# Mutating a nanobody against an HTH MarR-type protein

The target, an HTH marR-type domain-containing protein from Mycobacteriaceae: MTPSPDDFAGILRALQDLRIGFEIVTERVAKASRLNPRDLSVLDVLHAHGPATPTAIADKTGITPTTLAAILTRLERDGRVNRYRNPHDARSSLLAITEDTVRELTQLYDDLNNDLIRTFAALTAPERATITGFLHDLVTTIHRTPPSGPTPEDAAKQALPEEISGSAPISAEAVAGER

The starting nanobody: QVQLQESGGGLVQAGGSLRLSCAASERTDDIATMGWFRQGPGKEREFAAAIYWGNGITYYADSVKGRFTISRDNDKNTVYLQMNSLKPDDTAVYYCAAIEFAWYSPRNLGYLVDYWGQGTQVTVSS

Here is the predicted structure of the unmutated complex.
Amino acid sequence: MTPSPDDFAGILRALQDLRIGFEIVTERVAKASRLNPRDLSVLDVLHAHGPATPTAIADKTGITPTTLAAILTRLERDGRVNRYRNPHDARSSLLAITEDTVRELTQLYDDLNNDLIRTFAALTAPERATITGFLHDLVTTIHRTPPSGPTPEDAAKQALPEEISGSAPISAEAVAGER
Amino acid sequence: QVQLQESGGGLVQAGGSLRLSCAASERTDDIATMGWFRQGPGKEREFAAAIYWGNGITYYADSVKGRFTISRDNDKNTVYLQMNSLKPDDTAVYYCAAIEFAWYSPRNLGYLVDYWGQGTQVTVSS
């Protein structure tokens, strides 16, 4: 049985709106903390996973090693991360988010996260379970599907001068359609 | 499945100190945060302190900041809560908590807790 097109349109529009909403929040937090969105991505990885090597950060963020090196240098200079010798491998270093940065980001996200929790609490337990399952399935689907646009690493490799006129990687358009 | 066991509660006079311990039966790579919540008589369970396991960054409720210190021992899979300058209002059942998700919101950590301990009673007499 084939569902009608209207059955999917609501979900697809909601996914697009959610992606745009996350972008707006990211831009707001970046401006308030004097960071850019990629800086926030690196810091989020270090907060979630603890101290990590540059290789691990690159793997989790999708940022190229060259771009990441510049980001880490800036973050270290600005007191956002500290660099330590890796106790398990003296030839590598570990990056860790600083306590002051965690406290600043916590303050910036706190009201939004509190409002999100209120939104979740307004649902029933079965409704939350259904949504969690759907989101899990969606993430699994995205992970099985190759990226539609160039990654930062792919863009660096492809160096196509005649195609640099504004065709940035647009993951949201590849997933949710028109913005 | 992580099981959490608290110890160190008891009766203490105001101004005194106690140290709570919480041992995890095993440490999984998924645990991002451990901490303590407390529930006083006739009150809702409230956040007291948490420590981010990876980098040791700590969070405290305003009501305990400066008096309580949370710490960890990775080798023993144990988190500690050093409670100094105790007040009668600190009387509560203290629950150890473990959270598989790192989140920028100490106020909402209770909604994120994946594993709770059984609780240990702390009583502060005047």

The site is mostly helical. The nanobody's CDR2 loop meets the target around His47, Ala48 and Gly50, and along Glu99, Val102 and Arg103. CDR3 also reaches target His47 and Ala48, as well as Asp44 and a stretch from Leu105 to Ile117. Numbering is sequential along each chain and follows no antibody scheme.

All structures and changes in binding described here are computed, not measured. Each mutant is made from the current lead, initially the starting nanobody, and compared with it.

## Thr58→Gly

Thr58 in CDR2 hydrogen-bonds to target Arg103 through its backbone. What happens when it becomes glycine?

Prediction: The mutant is inferior by the score and is dropped. It has no reliable placement on the target. Glycine retains the backbone atoms needed for the bond, so the cost may lie in added flexibility.

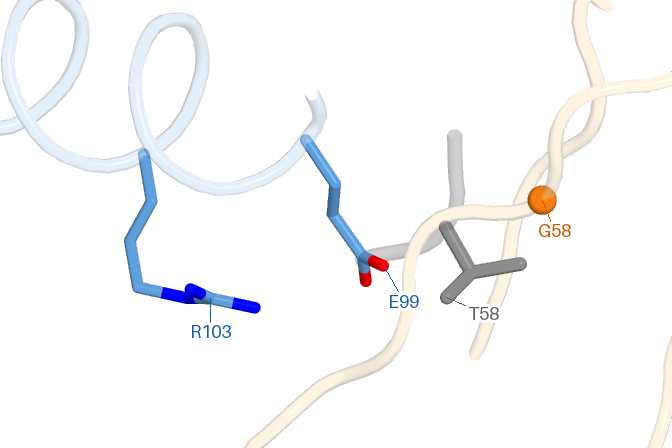
Thr58→Gly beside target Glu99 and Arg103, with the old side chain gray, the new one orange and target residues blue. The close-ups each come from a single predicted structure, whose polar contacts are dashed; the discussion ignores those that don't recur across predictions.

## Ala102→Val

Ala102 in CDR3 rests against target His47 and Ala48. How does valine fare there?

Prediction: The mutant is about level, and alanine stays. Valine touches the same residues, suggesting that its extra methyl groups fit but add little.

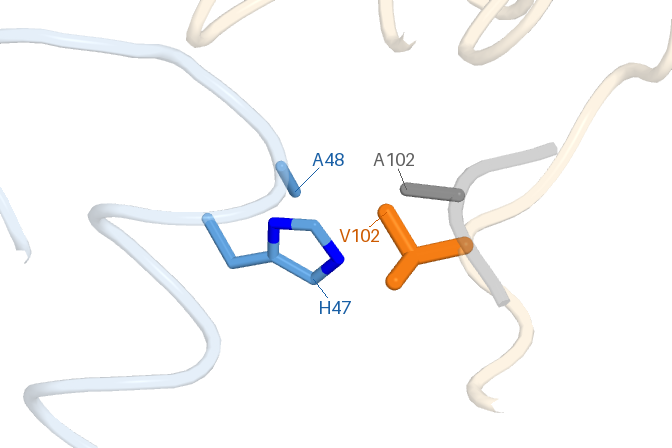
Ala102→Val with target His47 and Ala48.

## Arg107→His

Arg107 in CDR3 forms a salt bridge with target Asp110. What does histidine do in its place?

Prediction: The modelled interface deteriorates, so arginine is retained. No trustworthy pose emerges. Histidine is shorter and mostly neutral, probably making it a poorer partner for the aspartate.

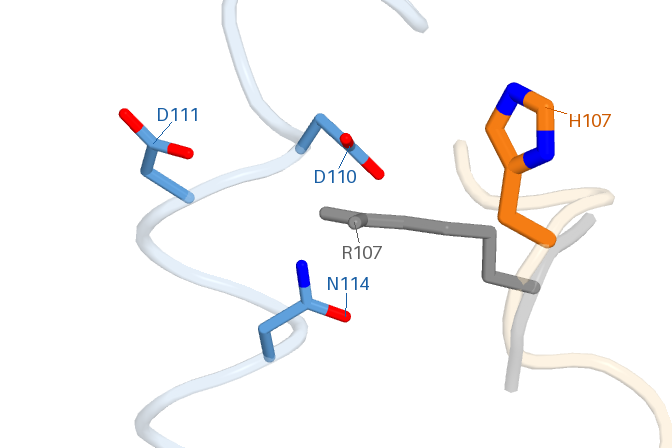
Arg107→His with target Asp110, Asp111 and Asn114.

## Ile57→Tyr

Ile57 in CDR2 lies against target Glu99 and Val102. What follows a change to tyrosine?

Prediction: This mutant comes out behind and is set aside. Its position on the target is uncertain, but a large aromatic ring may be hard to fit so close to the helix.

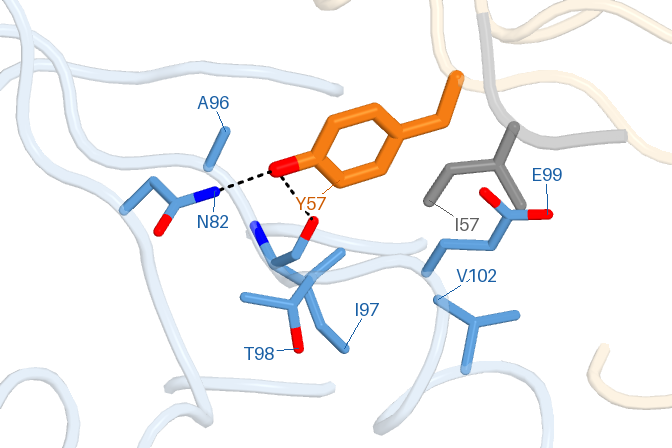
Ile57→Tyr among target residues including Ile97, Glu99 and Val102.

## Gly54→Phe, Tyr104→Phe and Asn108→Asp

Gly54 in CDR2 grazes target Gly50 and Pro51. In CDR3, Tyr104 hydrogen-bonds to target Asp44 and, through its backbone, Asn113, while nestling among His47, Leu105, Thr106 and Tyr109. Binder Asn108 touches target Ile117. What comes of phenylalanine at 54 and 104, with aspartate at 108?

Prediction: The combination is inferior by the score, leaving the current lead in place. Without a dependable pose, the cause stays open: it could be bulk at 54, the missing hydroxyl at 104 or the charge at 108.

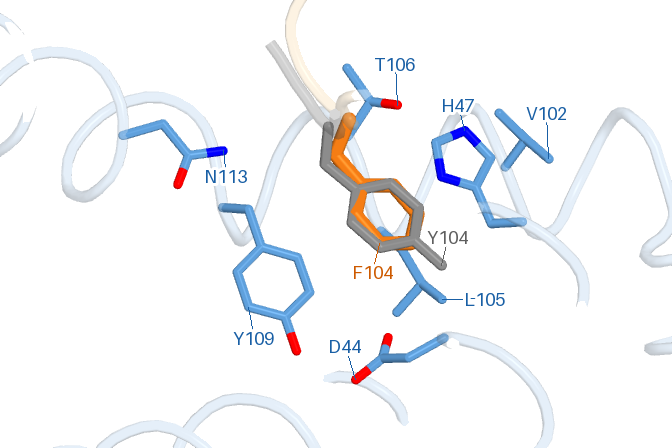
Tyr104→Phe with target residues including Asp44, His47 and Tyr109.

## Ala32→Gly, Gly54→Gln and Ser105→Arg

Ala32 in CDR1 just reaches target Ala48, and binder Gly54 brushes target Gly50 and Pro51. Ser105 in CDR3 hydrogen-bonds to target Asp110 and touches Asn113. How do glycine, glutamine and arginine fare in their respective places?

Prediction: Together they come out behind and are discarded. The model cannot place the nanobody with confidence. Arginine might crowd the serine's spot, or moving a glycine might alter loop shape, but these effects cannot be separated.

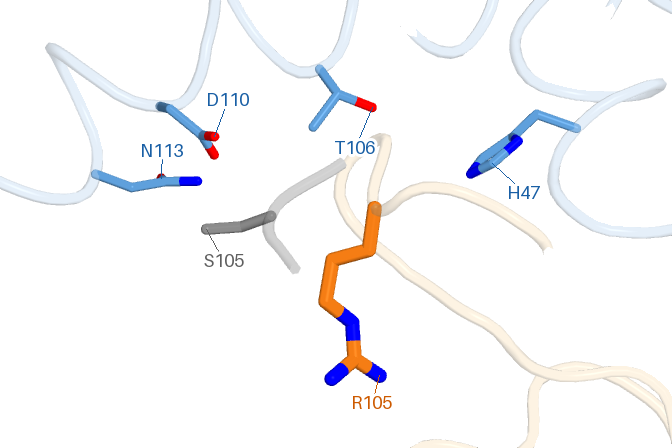
Ser105→Arg with target His47, Thr106, Asp110 and Asn113.

## Tyr104→Arg, Ser105→Glu and Arg107→Asn

Binder Tyr104 sits among target Asp44, His47 and Tyr109, while binder Ser105 and Arg107 both engage target Asp110. What if the three become arginine, glutamate and asparagine?

Prediction: The modelled interface deteriorates, and none of the mutations is kept. No convincing arrangement is found. Losing the aromatic ring could matter, as could adding negative charge and removing positive charge near target Asp110.

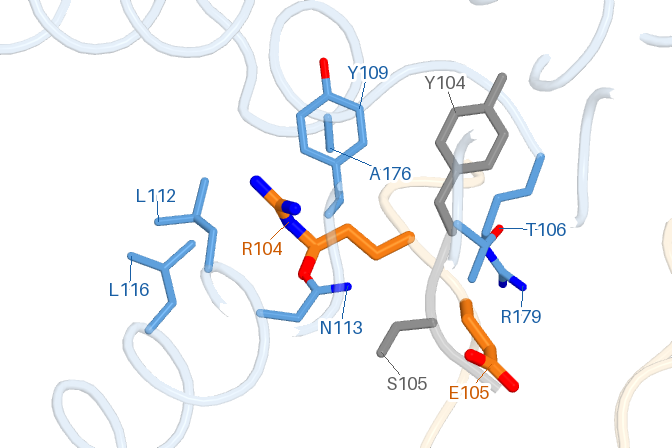
Tyr104→Arg and Ser105→Glu with target residues including Thr106, Tyr109 and Asn113.

## Asn55→His

Asn55 in CDR2 makes only glancing contact with target Leu46, Pro51 and Ile97. What is the effect of histidine?

Prediction: The mutant comes out far ahead and becomes the current lead. His55 hydrogen-bonds to target His47 and packs against it, Ile97 and Val102. The ring probably fills space that asparagine leaves open while still offering a polar partner.

The nanobody also shifts. Binder Tyr104 loses its backbone bond to target Asn113, binder Ser105 loses its packing there, and binder Pro106 parts from target Thr106. The gain apparently outweighs these losses.

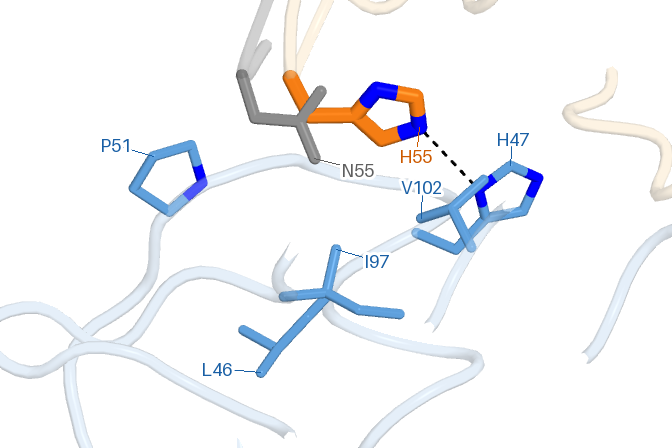
Asn55→His with target Leu46, His47, Pro51, Ile97 and Val102.

## Tyr52→Asp, Thr58→Ser and Arg107→Ser

In the current lead's CDR2, Tyr52 leans on target His47, and the Thr58 backbone bonds to target Arg103. Binder Arg107 now pairs with target Asp110 and Asp111 and touches Asn114. What results from aspartate at 52 and serine at 58 and 107?

Prediction: This mutant is far inferior by the score and is dropped. Its pose is unresolved. Removing aromatic packing and salt bridges together is a plausible cause, though no single mutation can be blamed.

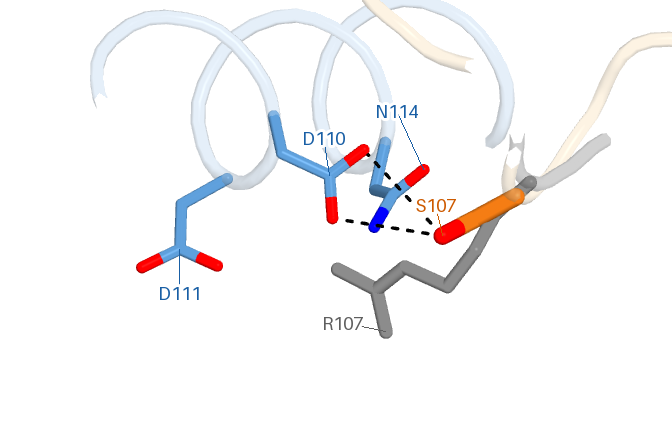
Arg107→Ser with target Asp110, Asp111 and Asn114.

## Tyr52→Lys

Binder Tyr52 lies against target His47. How does lysine compare?

Prediction: Lysine comes out behind, so tyrosine remains. Lys52 still touches target His47, but the nanobody moves. Binder Tyr59 loses a hydrogen bond to target Thr106, and binder Ala102 loses its packing against target His47. A rigid ring may support these neighbouring contacts better than a flexible, charged chain.

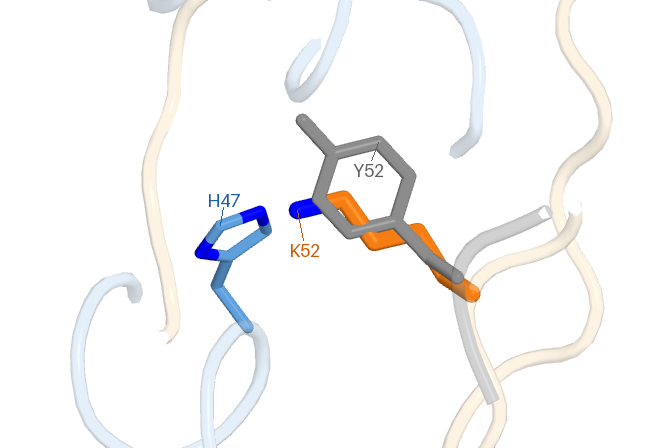
Tyr52→Lys beside target His47.

## Ile57→Val

Binder Ile57 still contacts target Glu99 and Val102. What happens with valine, one carbon smaller?

Prediction: The modelled interface improves, making this the current lead. Val57 keeps the same partners, and binder Tyr104 regains its backbone bond to target Asn113. A compact side chain may let the nanobody settle more comfortably, which would also fit tyrosine's poorer result here.

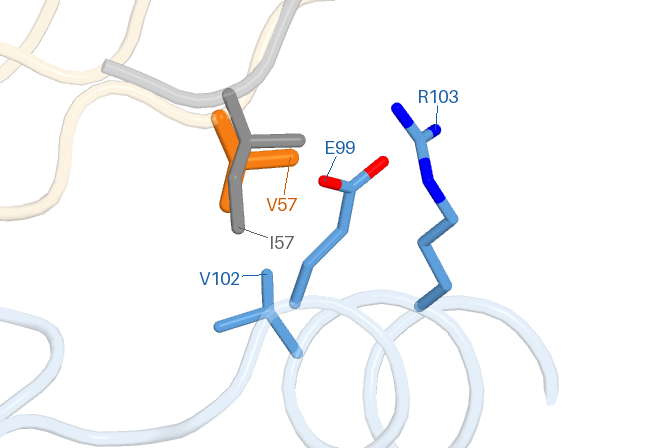
Ile57→Val with target Glu99, Val102 and Arg103.

## Tyr104→Trp

Binder Tyr104 bonds to target Asp44 and Asn113 and packs among His47, Leu105, Thr106 and Tyr109. What does tryptophan change?

Prediction: The score is essentially unchanged, and tyrosine stays. Trp104 keeps the packing and the bond to target Asp44, adds contact with Val102, and moves its backbone bond from Asn113 to Thr106. Binder Trp103 and Ser105 gain packing against target Ile117 and Asp110, respectively. The site seems to accept either ring, and the added contacts bring no clear advantage.

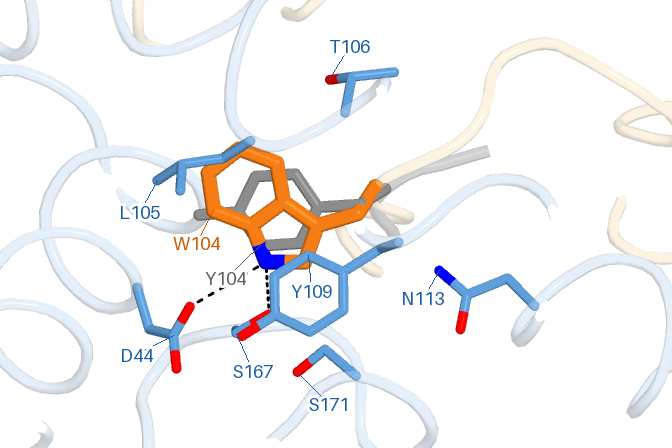
Tyr104→Trp with target residues including Asp44, Thr106 and Tyr109.

## Ala32→Lys, Tyr59→Phe and Leu112→Ile

Binder Ala32 skims target Ala48, Tyr59 in CDR2 hydrogen-bonds to target Thr106, and Leu112 in CDR3 has no consistent target contact. How do lysine, phenylalanine and isoleucine fare at these positions?

Prediction: The mutant is superior by the score, and all three mutations enter the current lead. Lys32 hydrogen-bonds to target His49. Phe59, lacking the hydroxyl, packs against target Val102 and Thr106, while binder Ile112 makes no lasting contact. Binder Trp103 gains a hydrogen bond to target Asn113 and packing against Ile117. Any of these changes could contribute, so the credit belongs to the set.

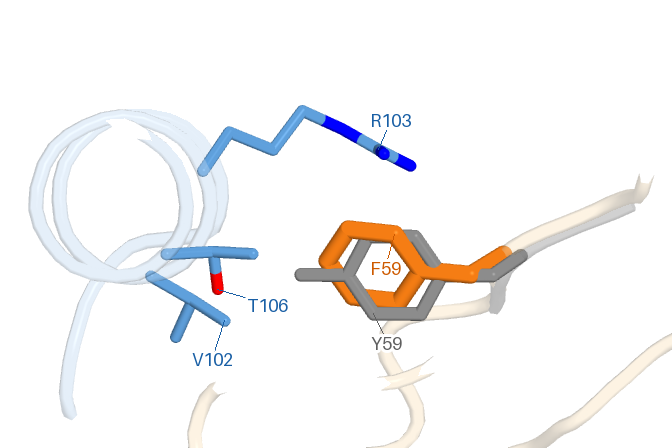
Tyr59→Phe with target Val102, Arg103 and Thr106.

## His55→Pro

Binder His55 hydrogen-bonds to target His47 and packs against it, Ile97 and Val102. What does proline do here?

Prediction: The modelled interface deteriorates, and histidine is kept. Pro55 retains only the contact with target Ile97. Binder Tyr52 picks up target Val102, but binder Lys32 loses its bond to target His49. Like the comparison with asparagine, this suggests that the position favors a ring able to both pack and hydrogen-bond.

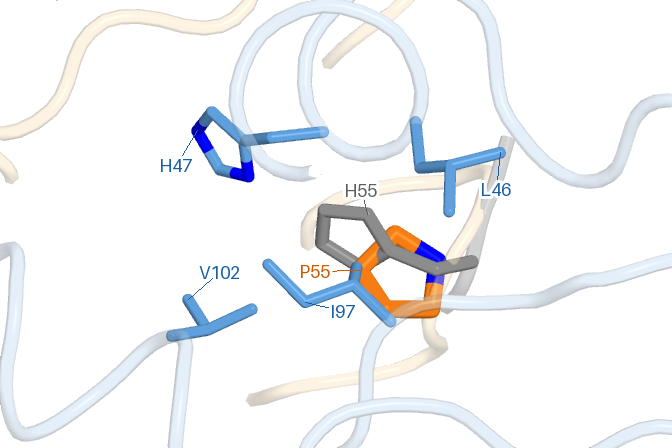
His55→Pro with target Leu46, His47, Ile97 and Val102.

## Lys32→Leu

Binder Lys32 hydrogen-bonds to target His49. What if it becomes leucine?

Prediction: The two designs roughly tie, and lysine stays. Leu32 instead rests against target Ala48 and Arg179. Packing seems able to stand in for the hydrogen bond, so the lysine's charge looks dispensable.

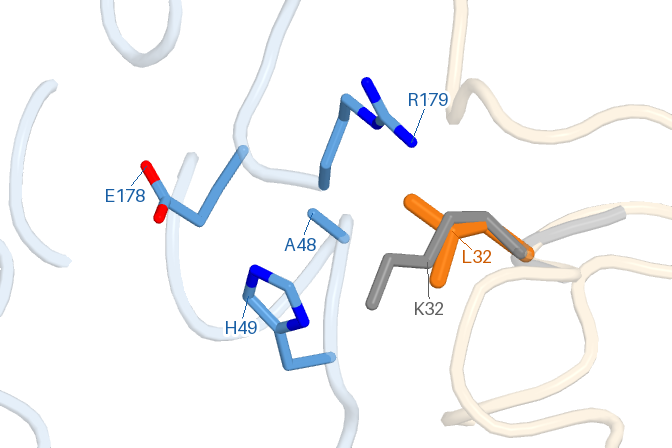
Lys32→Leu with target Ala48, His49, Glu178 and Arg179.

## Asn108→Asp

Binder Asn108 now hydrogen-bonds to target Asn114 and touches Ile117. How does aspartate fare as the only mutation?

Prediction: It comes out behind, so asparagine remains. Asp108 still touches target Ile117 but loses the bond to Asn114. Binder Trp103 and Tyr104 lose their bonds to target Asn113, although binder Ser105 gains one to target Asp110. Aspartate lacks the amide's hydrogen-bond donor, and its charge may be unwelcome near target Asp110 and Asp111.

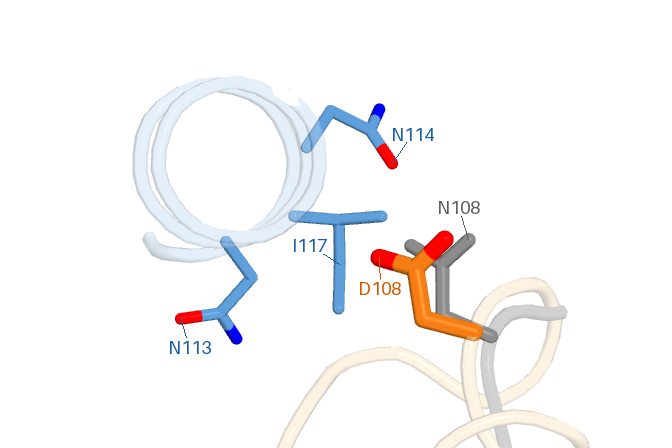
Asn108→Asp with target Asn113, Asn114 and Ile117.

## The resulting design

The best design carries Ala32→Lys, Asn55→His, Ile57→Val, Tyr59→Phe and Leu112→Ile. It comes out far ahead of the starting nanobody in the prediction, and its interface is modelled with confidence.

Its sequence: QVQLQESGGGLVQAGGSLRLSCAASERTDDIKTMGWFRQGPGKEREFAAAIYWGHGVTFYADSVKGRFTISRDNDKNTVYLQMNSLKPDDTAVYYCAAIEFAWYSPRNLGYIVDYWGQGTQVTVSS

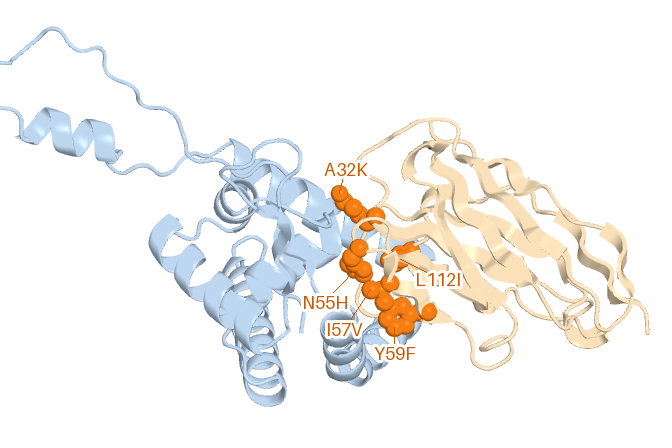
The final complex, with the target pale blue, the binder pale orange and side chains that differ from the start as orange spheres.

## What does this target want from a binder?

In CDR2, the predictions favor close coverage of target His47, Ile97 and Val102. Histidine at binder position 55 is the clearest single gain, supported by tyrosine at 52 and compact valine at 57. Binder Thr58 supplies a backbone bond to target Arg103. Phenylalanine fits at 59, though its own contribution is not isolated.

In CDR3, they favor a large aromatic at 104, either tyrosine or tryptophan, and a neutral amide at 108 facing target Asn114. Binder Trp103, Ser105, Pro106 and Tyr111 line the target from Thr106 to Ile117. Arginine is preferred to histidine at 107 in the starting design, although its salt bridges are not among the final contacts. There is latitude at binder position 102, for alanine or valine, and at 32 in CDR1, for lysine or leucine.

The predictions argue against lysine at binder position 52, proline at 55, a bulky ring at 57, glycine at 58 and a negative charge at 108. They also suggest judging each mutation across the whole interface, because a side chain can keep its own contact while contacts elsewhere are lost.